The target is an RNA polymerase alpha subunit C-terminal domain-containing protein from Microvirga: MPNHYQERWEGPIGGLRLPFAAWKCLQDEGIKTIDQLKAKADRLEKFVGIGPRLAHIIRQELARMEAAERQTSDEA

The starting binder is an antibody Fv: VH: EVQLVESGGGLVQPGRSLKLSCLASGSSFSSRSMKWIRQAPGKGLEWVASINRYEGNTYYADTVKGRFTISRDNARNTLYLQMTSLRSEDTALYYCAADGAKEIFEPFPFWGPGTVVTVSS VL: EIVLTQSPTTMAASPGEKVTLNCLASSSVPFMTWYQQKSGASPKLWIYGTSDLASGVPNRFSGSGSGTSYSLAISSMEAEDVATYYCLHLDSNNRLTFGAGTKLELK

A model of the two together, with the target as the first chain:
């Protein structure tokens, strides 16, 4: 089997870069929006297939996205 | 929710340059990843280039790498594609597309009508 | 690099028939996206995340699959379903890959 933990797959909404297994787990749990993911960020290990390593990766990516959003001017 | 309108297409000779623009209206342009997709006459869809919403990282299809440059001006809600060294196989309808700002699995639901580029002697 | 192979290339169906369109990936992918394109129009997002219908898509459409094998199904063909359907995936090198499309026609 390929080493899926080394590869990051950018999701459809660019900026989330997660391993294959993480994308599958989020889909299987019915997480469809960033707001839903943020709301469950502190309890990711309760999802089937998400252990401490995947949970850490997801949280890191959410934090990186939030930092990038703060740098972007809100000029709608 | 967002409307996209491409412009800048035209008839050009091989080896020449064109710059395409895509003006976005509606909300949240700066928070959206943007893409150029093209479709040659009677052919399927082909991804050309992408620009990331956060870091501005850019990605290109092998067929255009080194010749095309994607960029964005968030203040003007405009996406660009600078095309150089144009070839006959670049002839296509060029679409601008934008991702959904909040949906994790919903890739670029928003498309413009496209602008035609014809590269011919 | 992931290659998406769509089959059949062209399909015709009578009103009311069940339709199944296939997309085969050259290696395992976590999900699949589908676009509908009618003649003379821009593509429309149709199915995302393998099985979620985009806004405005009739419930007669469904998506399924896992690993390398994915499909789009129509439970009962209607004339408005005439279109070309493309599958799409974003690979690990941030490339987008479209299948070549399946043209669905009315018999």
């Amino acid at each position: 089997m390929p080493n899926h933990y080394q590869e990051r797959w950018e999701g459809p909404i660019g900026g989330l870069r997660l391993p294959f297994a993480a994308w599958k787990c989020l889909q299987d749990e019915g997480i469809k929006t960033i707001d839903q993911l943020k709301a469950k960020a502190d309890r990711l290990e309760k999802f089937v297939g998400i252990g401490p390593r995947l949970a850490h990766i997801i949280r890191q990516e959410l934090a990186r996205m939030e930092a990038a959003e703060r740098q972007t001017s809100d000029e709608a | 929710e967002v409307q996209l309108v491409e412009s800048g297409g035209g008839l050009v000779q091989p080896g020449r340059s064109l710059k395409l623009s895509c003006l976005a209206s509606g909300s949240s342009f700066s928070s959206r990843s943007m893409k150029w997709i093209r479709q040659a006459p009677g052919k399927g869809l082909e991804w050309v280039a992408s620009i990331n919403r956060y870091e501005g990282n850019t990605y290109y299809a092998d067929t255009v790498k080194g010749r095309f440059t994607i960029s964005r001006d968030n203040a003007r809600n405009t996406l660009y594609l600078q095309m150089t060294s144009l070839r006959s196989e670049d002839t296509a309808l060029y679409y601008c597309a934008a991702d959904g700002a909040k949906e994790i699995f919903e890739p670029f639901p928003f498309w413009g009508p496209g602008t035609v580029v014809t590269v011919s002697s | 690099e992931i290659v998406l192979t769509q089959s059949p290339t062209t399909m015709a169906a009578s009103p009311g028939e069940k339709v199944t369109l296939n997309c085969l990936a050259s290696s395992s992918v976590p999900f699949m996206t589908w676009y509908q394109q009618k003649s003379g129009a821009s593509p429309k997002l149709w199915i995302y995340g393998t099985s979620d219908l985009a806004s405005g898509v009739p419930n007669r459409f469904s998506g399924s699959g896992s690993g390398t094998s994915y499909s789009l199904a129509i439970s009962s063909m209607e004339a408005e379903d005439v279109a070309t359907y493309y599958c799409l995936h974003l690979d690990s090198n941030n490339r987008l890959t479209f299948g070549a499309g399946t043209k669905l026609e009315l018999k």

The site combines helical residues (F20, W23, K24, L26, Q27, I34, M65, A68, E69) with two loop stretches, E7 to L16 and I31 to T33. Binder residues are marked HC or LC and numbered sequentially along each chain, not by an antibody scheme; all others are the target's. Every structure and binding effect here is computed by a model, not measured.

Trial 1 replaces G to S at HC position 100, P to K at HC position 109 and V to D at LC position 29, and is predicted to strengthen binding. The starting Fv has no reliable placement on the target, whereas this one docks. HC S100 only grazes I13, and HC K109 and LC D29 make no lasting contact, so the contacts explain little. Removing a glycine and a proline may reshape CDR-H3, but no replacement is tested alone. This becomes the running best.

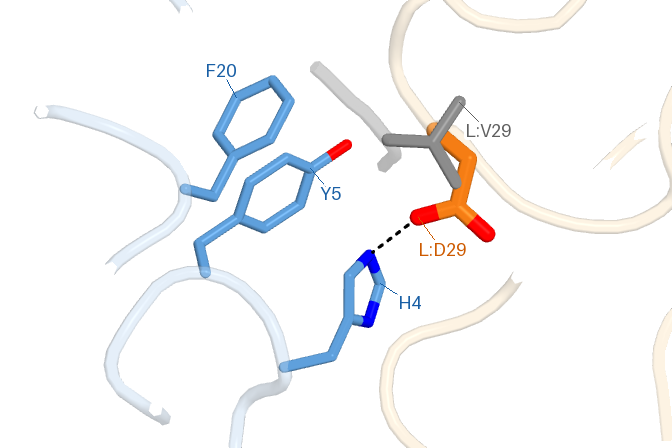
LC V to D at position 29 near target H4, Y5 and F20, with the old side chain gray, the new one orange and target residues blue. Throughout, dashed lines are the polar contacts of just the one model drawn; a bond that most other predictions lack is treated as absent in the text.

Trial 2 combines F to T at HC position 29, Y to R at HC position 54 and P to K at LC position 30, and ranks far worse. HC F29 has no stable target contact, but HC Y54 lies against M65, A68 and E69, and LC P30 against W9 and F20. Exchanging those rings for flexible, charged chains plausibly costs nonpolar packing, and the Fv no longer docks convincingly.

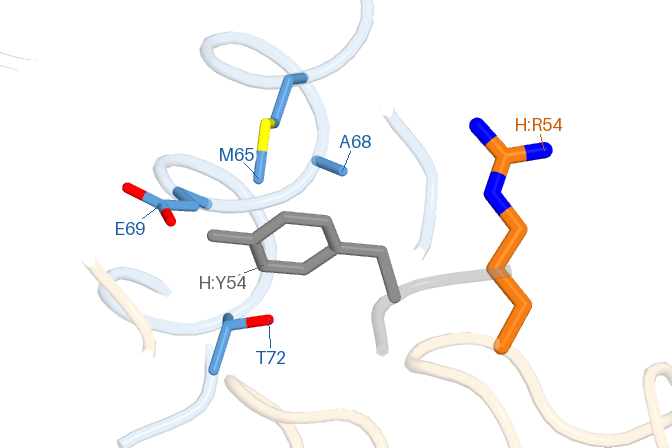
HC Y to R at position 54, with target M65, A68 and E69.

Trial 3 makes three HC replacements, S to R at position 33, D to N at position 99 and I to R at position 104, and the modelled interface deteriorates sharply. In the running best, HC S33 hydrogen-bonds to the I13 backbone and HC D99 rests on I13. HC I104 nestles among W23, K32, T33 and I34, with a main-chain hydrogen bond to K32. Either arginine could be too long and polar for its place; the variant gives no dependable pose to check.

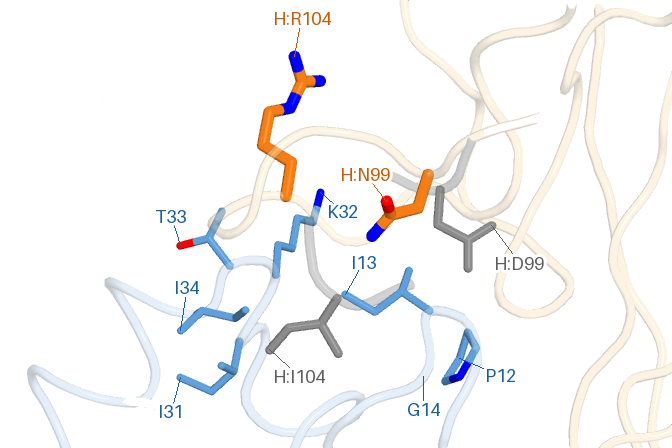
HC I to R at position 104 and D to N at position 99, overlaid on the earlier pose near target I13 and I31 to I34.

In trial 4, K to Y at HC position 35 and R to F at HC position 53 are together predicted to weaken binding greatly. HC K35 just brushes P12, while HC R53 leans on I13 and hydrogen-bonds to the G14 backbone. Phenylalanine has no side-chain donor for such a bond, which may contribute to the loss of a defined pose.

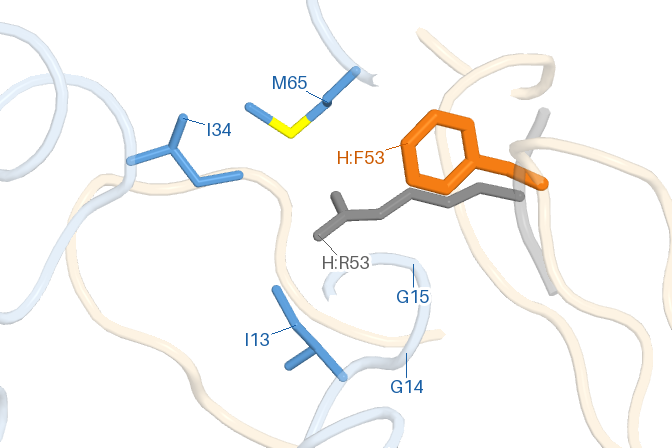
HC R to F at position 53, overlaid on the earlier pose beside target I13, G14 and G15.

Trial 5, I to Y at HC position 104 alone, ranks far worse. This one change is enough to unsettle the docking. The recess formed by W23 and K32 to I34 apparently suits a compact aliphatic group, and a bulky phenol could push the loop away from its backbone pairing with K32.

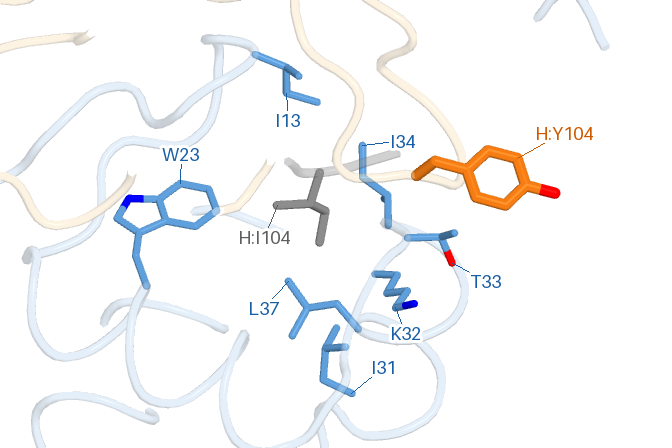
HC I to Y at position 104, overlaid on the earlier pose among target W23 and I31 to I34.

With S to Q at HC position 28, trial 6 leaves the ranking essentially unchanged. Neither side chain engages the target consistently. Elsewhere, W9 trades its contact with LC L90 for one with LC S92. The replacement is not kept.

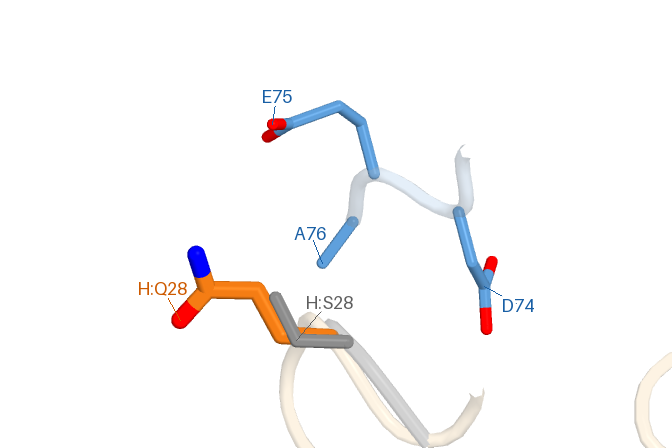
HC S to Q at position 28, near target D74, E75 and A76.

Trial 7 pairs F to Y at HC position 105 with G to F at LC position 49, and the modelled interface deteriorates badly. HC F105 sits against P12, W23 and Q27, and the backbone of LC G49 hydrogen-bonds to Q27. Both therefore approach the same residue, where an added hydroxyl or ring may find no room. No credible pose remains.

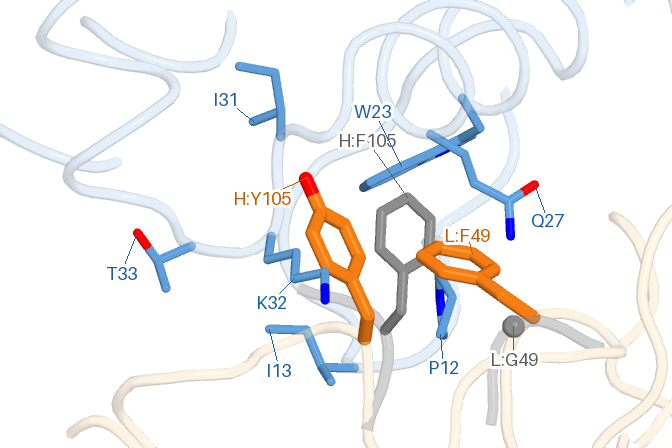
HC F to Y at position 105 and LC G to F at position 49, overlaid on the earlier pose near target P12, W23 and Q27.

Trial 8 changes the HC with Y to R at position 54, K to F at position 102 and F to T at position 105, and is predicted to weaken binding severely. The docking becomes uncertain. The rings facing M65 and W23 are both removed, and threonine probably covers too little of the surface under HC F105. HC K102 bonds to I34 through its backbone, so its share is harder to judge.

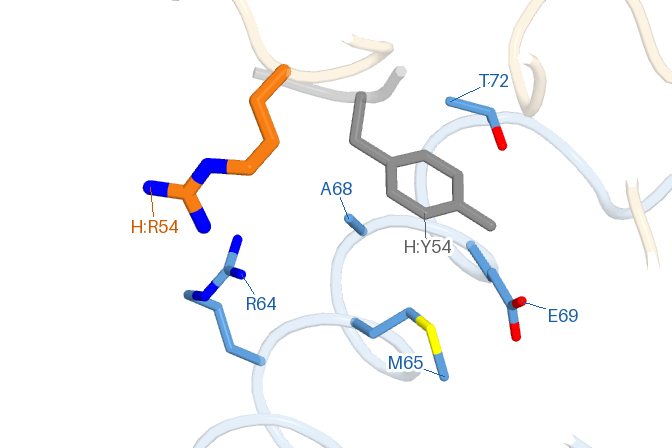
HC Y to R at position 54, overlaid on the earlier pose beside target M65, A68 and E69.

Trial 9, D to S at HC position 99 with S to L at HC position 100, ranks much worse. Both original residues touch I13, the serine only lightly. Losing the carboxylate or adding leucine's bulk at the base of CDR-H3 could distort the loop, and the model cannot place this variant with confidence.

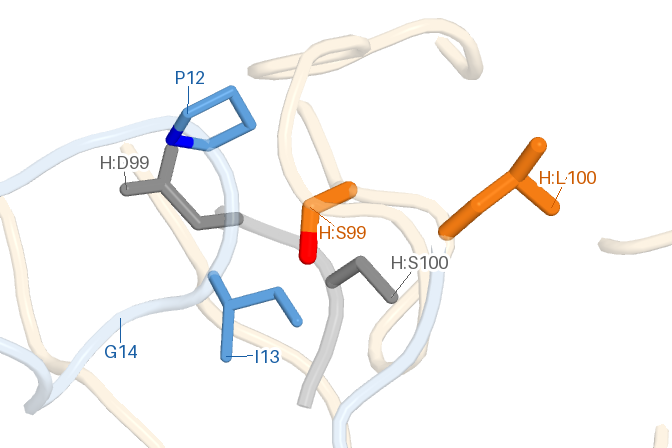
HC D to S at position 99 and S to L at position 100, with target P12, I13 and G14.

Trial 10 isolates D to N at HC position 99, which is predicted to weaken binding. The asparagine still touches I13 and adds a hydrogen bond to its backbone, but HC S33 loses its own bond there. HC F105 also reaches L26, and LC D52 forms a salt bridge with K32, so the contacts do not explain the decline. Aspartate's charge may help organize the binder itself. The drop is milder than in trial 3, implicating at least one arginine there.

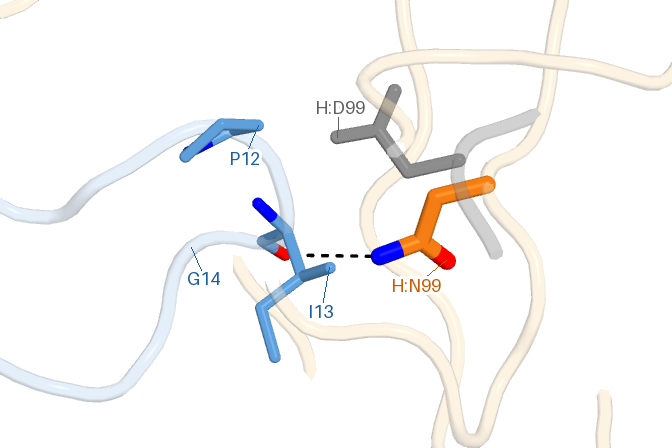
HC D to N at position 99, beside target P12, I13 and G14.

In trial 11, I to V at HC position 104 and G to A at LC position 49 make the modelled interface deteriorate markedly. Shifts of a single carbon at each site leave no trustworthy pose. Valine may underfill the recess by W23, or alanine may crowd the backbone approach to Q27.

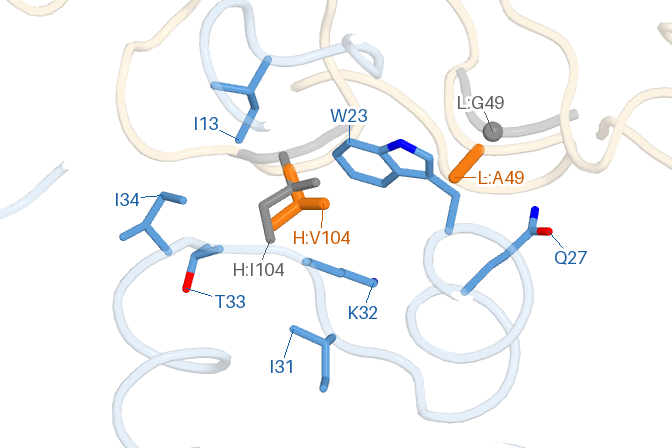
HC I to V at position 104 and LC G to A at position 49, with target W23, Q27 and I31 to I34.

Trial 12 introduces S to I at HC position 27 and K to S at HC position 102, and ranks far worse. HC S27 has no regular target contact, and serine could in principle keep the main-chain bond from HC K102 to I34. The contacts leave the lost docking unexplained, though loop conformation may be involved.

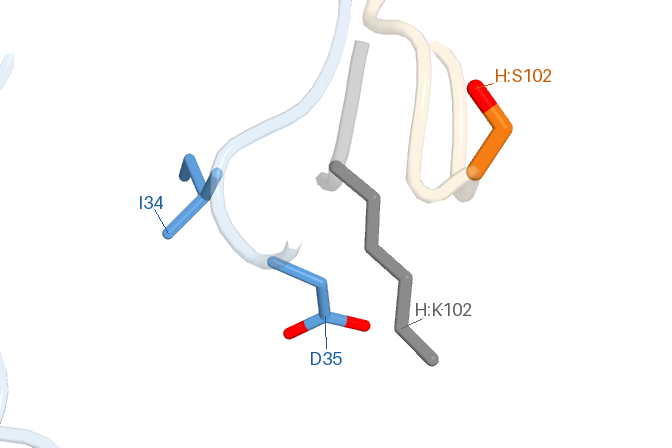
HC K to S at position 102, overlaid on the earlier pose near target I34 and D35.

Trial 13, L to N at LC position 90, has no clear effect on predicted binding. The leucine contacts W9 and P12. Asparagine keeps W9, gives up P12 and brings hydrogen bonds to W9 and the G11 backbone, while HC I104 picks up I13. Polar gains seem to offset lost packing, and the running best stays.

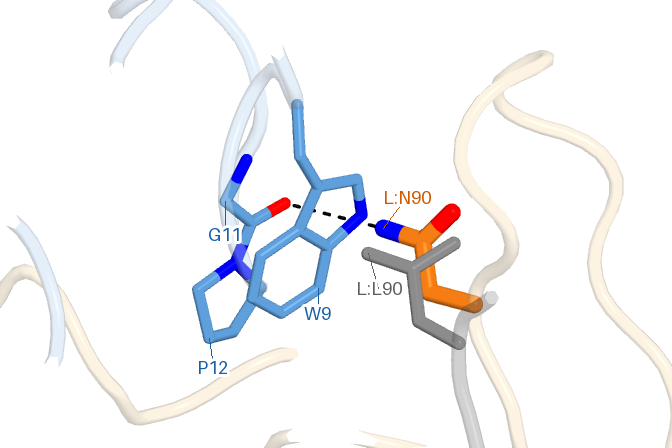
LC L to N at position 90, with target W9, G11 and P12.

Trial 14 brings S to Y at HC position 27 and I to E at HC position 104, and is predicted to weaken binding substantially. No settled pose emerges. The first position lies off the contact surface, while the second would put a carboxylate against W23 and I34. That desolvation cost is the likelier cause, although it is not isolated.

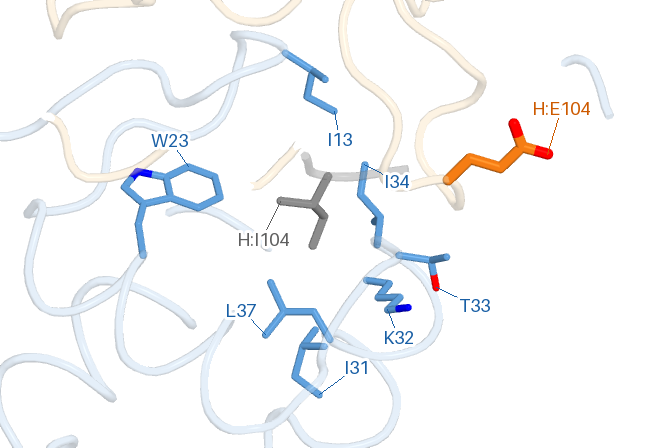
HC I to E at position 104, overlaid on the earlier pose among target W23 and I31 to I34.

With R to H at LC position 95, trial 15 ranks better. Neither residue holds a target contact, yet HC I104 gains I13 and I31, and HC F105 gains L26. The effect looks indirect, perhaps because a shorter, mostly neutral residue in CDR-L3 lets CDR-H3 seat more closely. This is the new running best.

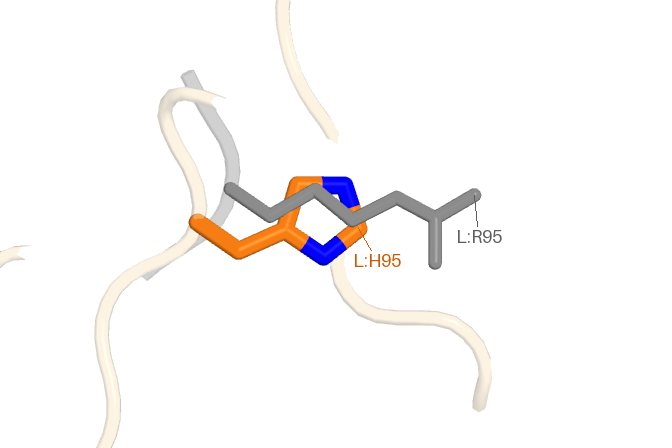
LC R to H at position 95, with no target residue near enough to draw.

Trial 16 tries P in place of glutamate, that is E to P at HC position 103, and the modelled interface deteriorates steeply. The glutamate only skims I13, K32 and T33, but it lies between HC K102 and HC I104, whose backbones pair with the target. Proline restricts the main chain and removes an amide hydrogen, which could disrupt that pairing and explain why the pose becomes unreliable.

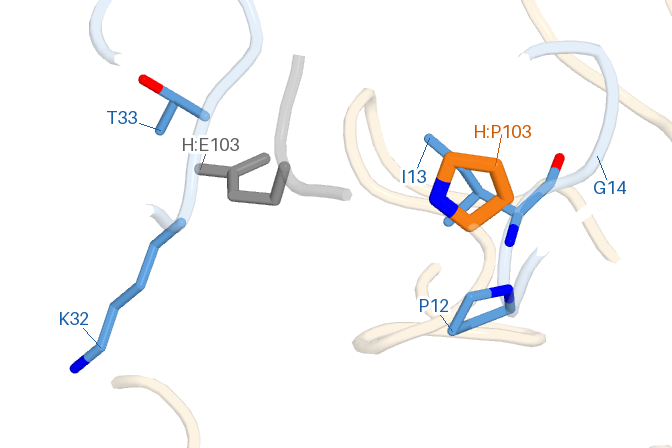
HC E to P at position 103, overlaid on the earlier pose near target I13, K32 and T33.

In trial 17, D to V at LC position 29 and L to F at LC position 96 improve the modelled interface. The restored valine lightly touches F20, and phenylalanine reaches P12, where neither predecessor made a steady contact. Aromatic rings stack well on proline, so LC F96 may matter more, but the pair is not separated. HC R53 gains I13 and LC L90 gains G11, while HC I104 loses I13 and I31 and HC F105 loses P12. Both replacements join the running best.

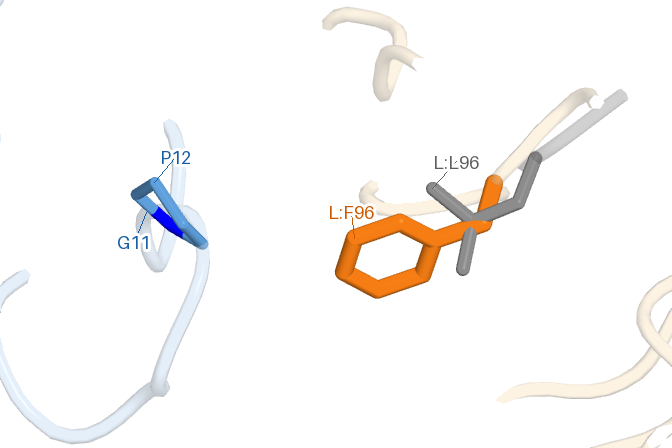
LC L to F at position 96, with target G11 and P12.

Trial 18, P to F at HC position 107, is predicted to strengthen binding. Proline touches P12, whereas the broader ring covers G11 too, plausibly exploiting the flat surface that glycine exposes. HC D99 shifts from I13 to P12, HC R53 leaves I13 and forms a salt bridge with E69, and HC I104 regains I31. HC S33 loses its bond to I13. The replacement is kept.

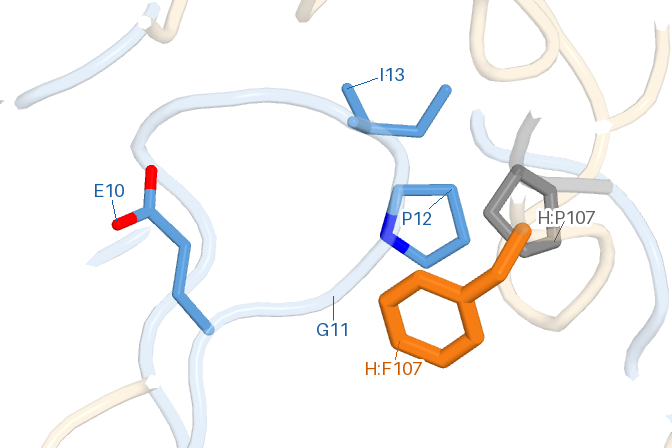
HC P to F at position 107, beside target E10, G11, P12 and I13.

That variant is the best overall, ranking far above the start with a confidently modelled interface. It carries HC S100, F107 and K109 with LC H95 and F96: VH: EVQLVESGGGLVQPGRSLKLSCLASGSSFSSRSMKWIRQAPGKGLEWVASINRYEGNTYYADTVKGRFTISRDNARNTLYLQMTSLRSEDTALYYCAADSAKEIFEFFKFWGPGTVVTVSS VL: EIVLTQSPTTMAASPGEKVTLNCLASSSVPFMTWYQQKSGASPKLWIYGTSDLASGVPNRFSGSGSGTSYSLAISSMEAEDVATYYCLHLDSNNHFTFGAGTKLELK

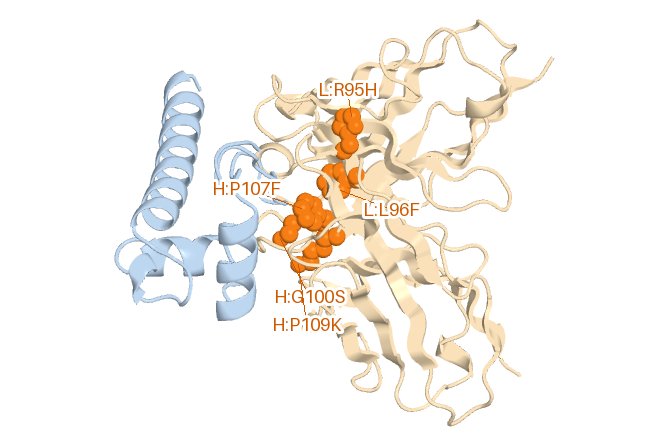
The final complex, with the target pale blue, the binder pale orange and side chains that differ from the start as orange spheres.

For this target, the predictions favor a CDR-H3 whose backbone pairs with K32 and I34 through HC positions 104 and 102. They favor isoleucine at HC 104, in the recess by W23 and I31 to I34, and phenylalanine at HC 105 against W23, L26 and Q27. Aromatic rings at HC 107 and probably LC 96 suit the G11 and P12 loop. LC P30 and LC F31 cover the helix around W23, HC Y54 meets G14 and A68, and LC G49 allows a close approach to Q27.

Polar partners complete the modelled interface: HC N52, HC Y59 and LC N94 at E10, HC R53 at E69, and LC D52 at K32. LC 90 can face W9 with either leucine or asparagine. The predictions prefer aspartate to asparagine at HC 99 and histidine to arginine at LC 95, and argue against tyrosine at HC 104 and proline at HC 103. On weaker evidence from combined replacements, they also discourage charged or smaller residues at HC 104, any side chain at LC 49, and changing the rings at HC 54, HC 105 and LC 30.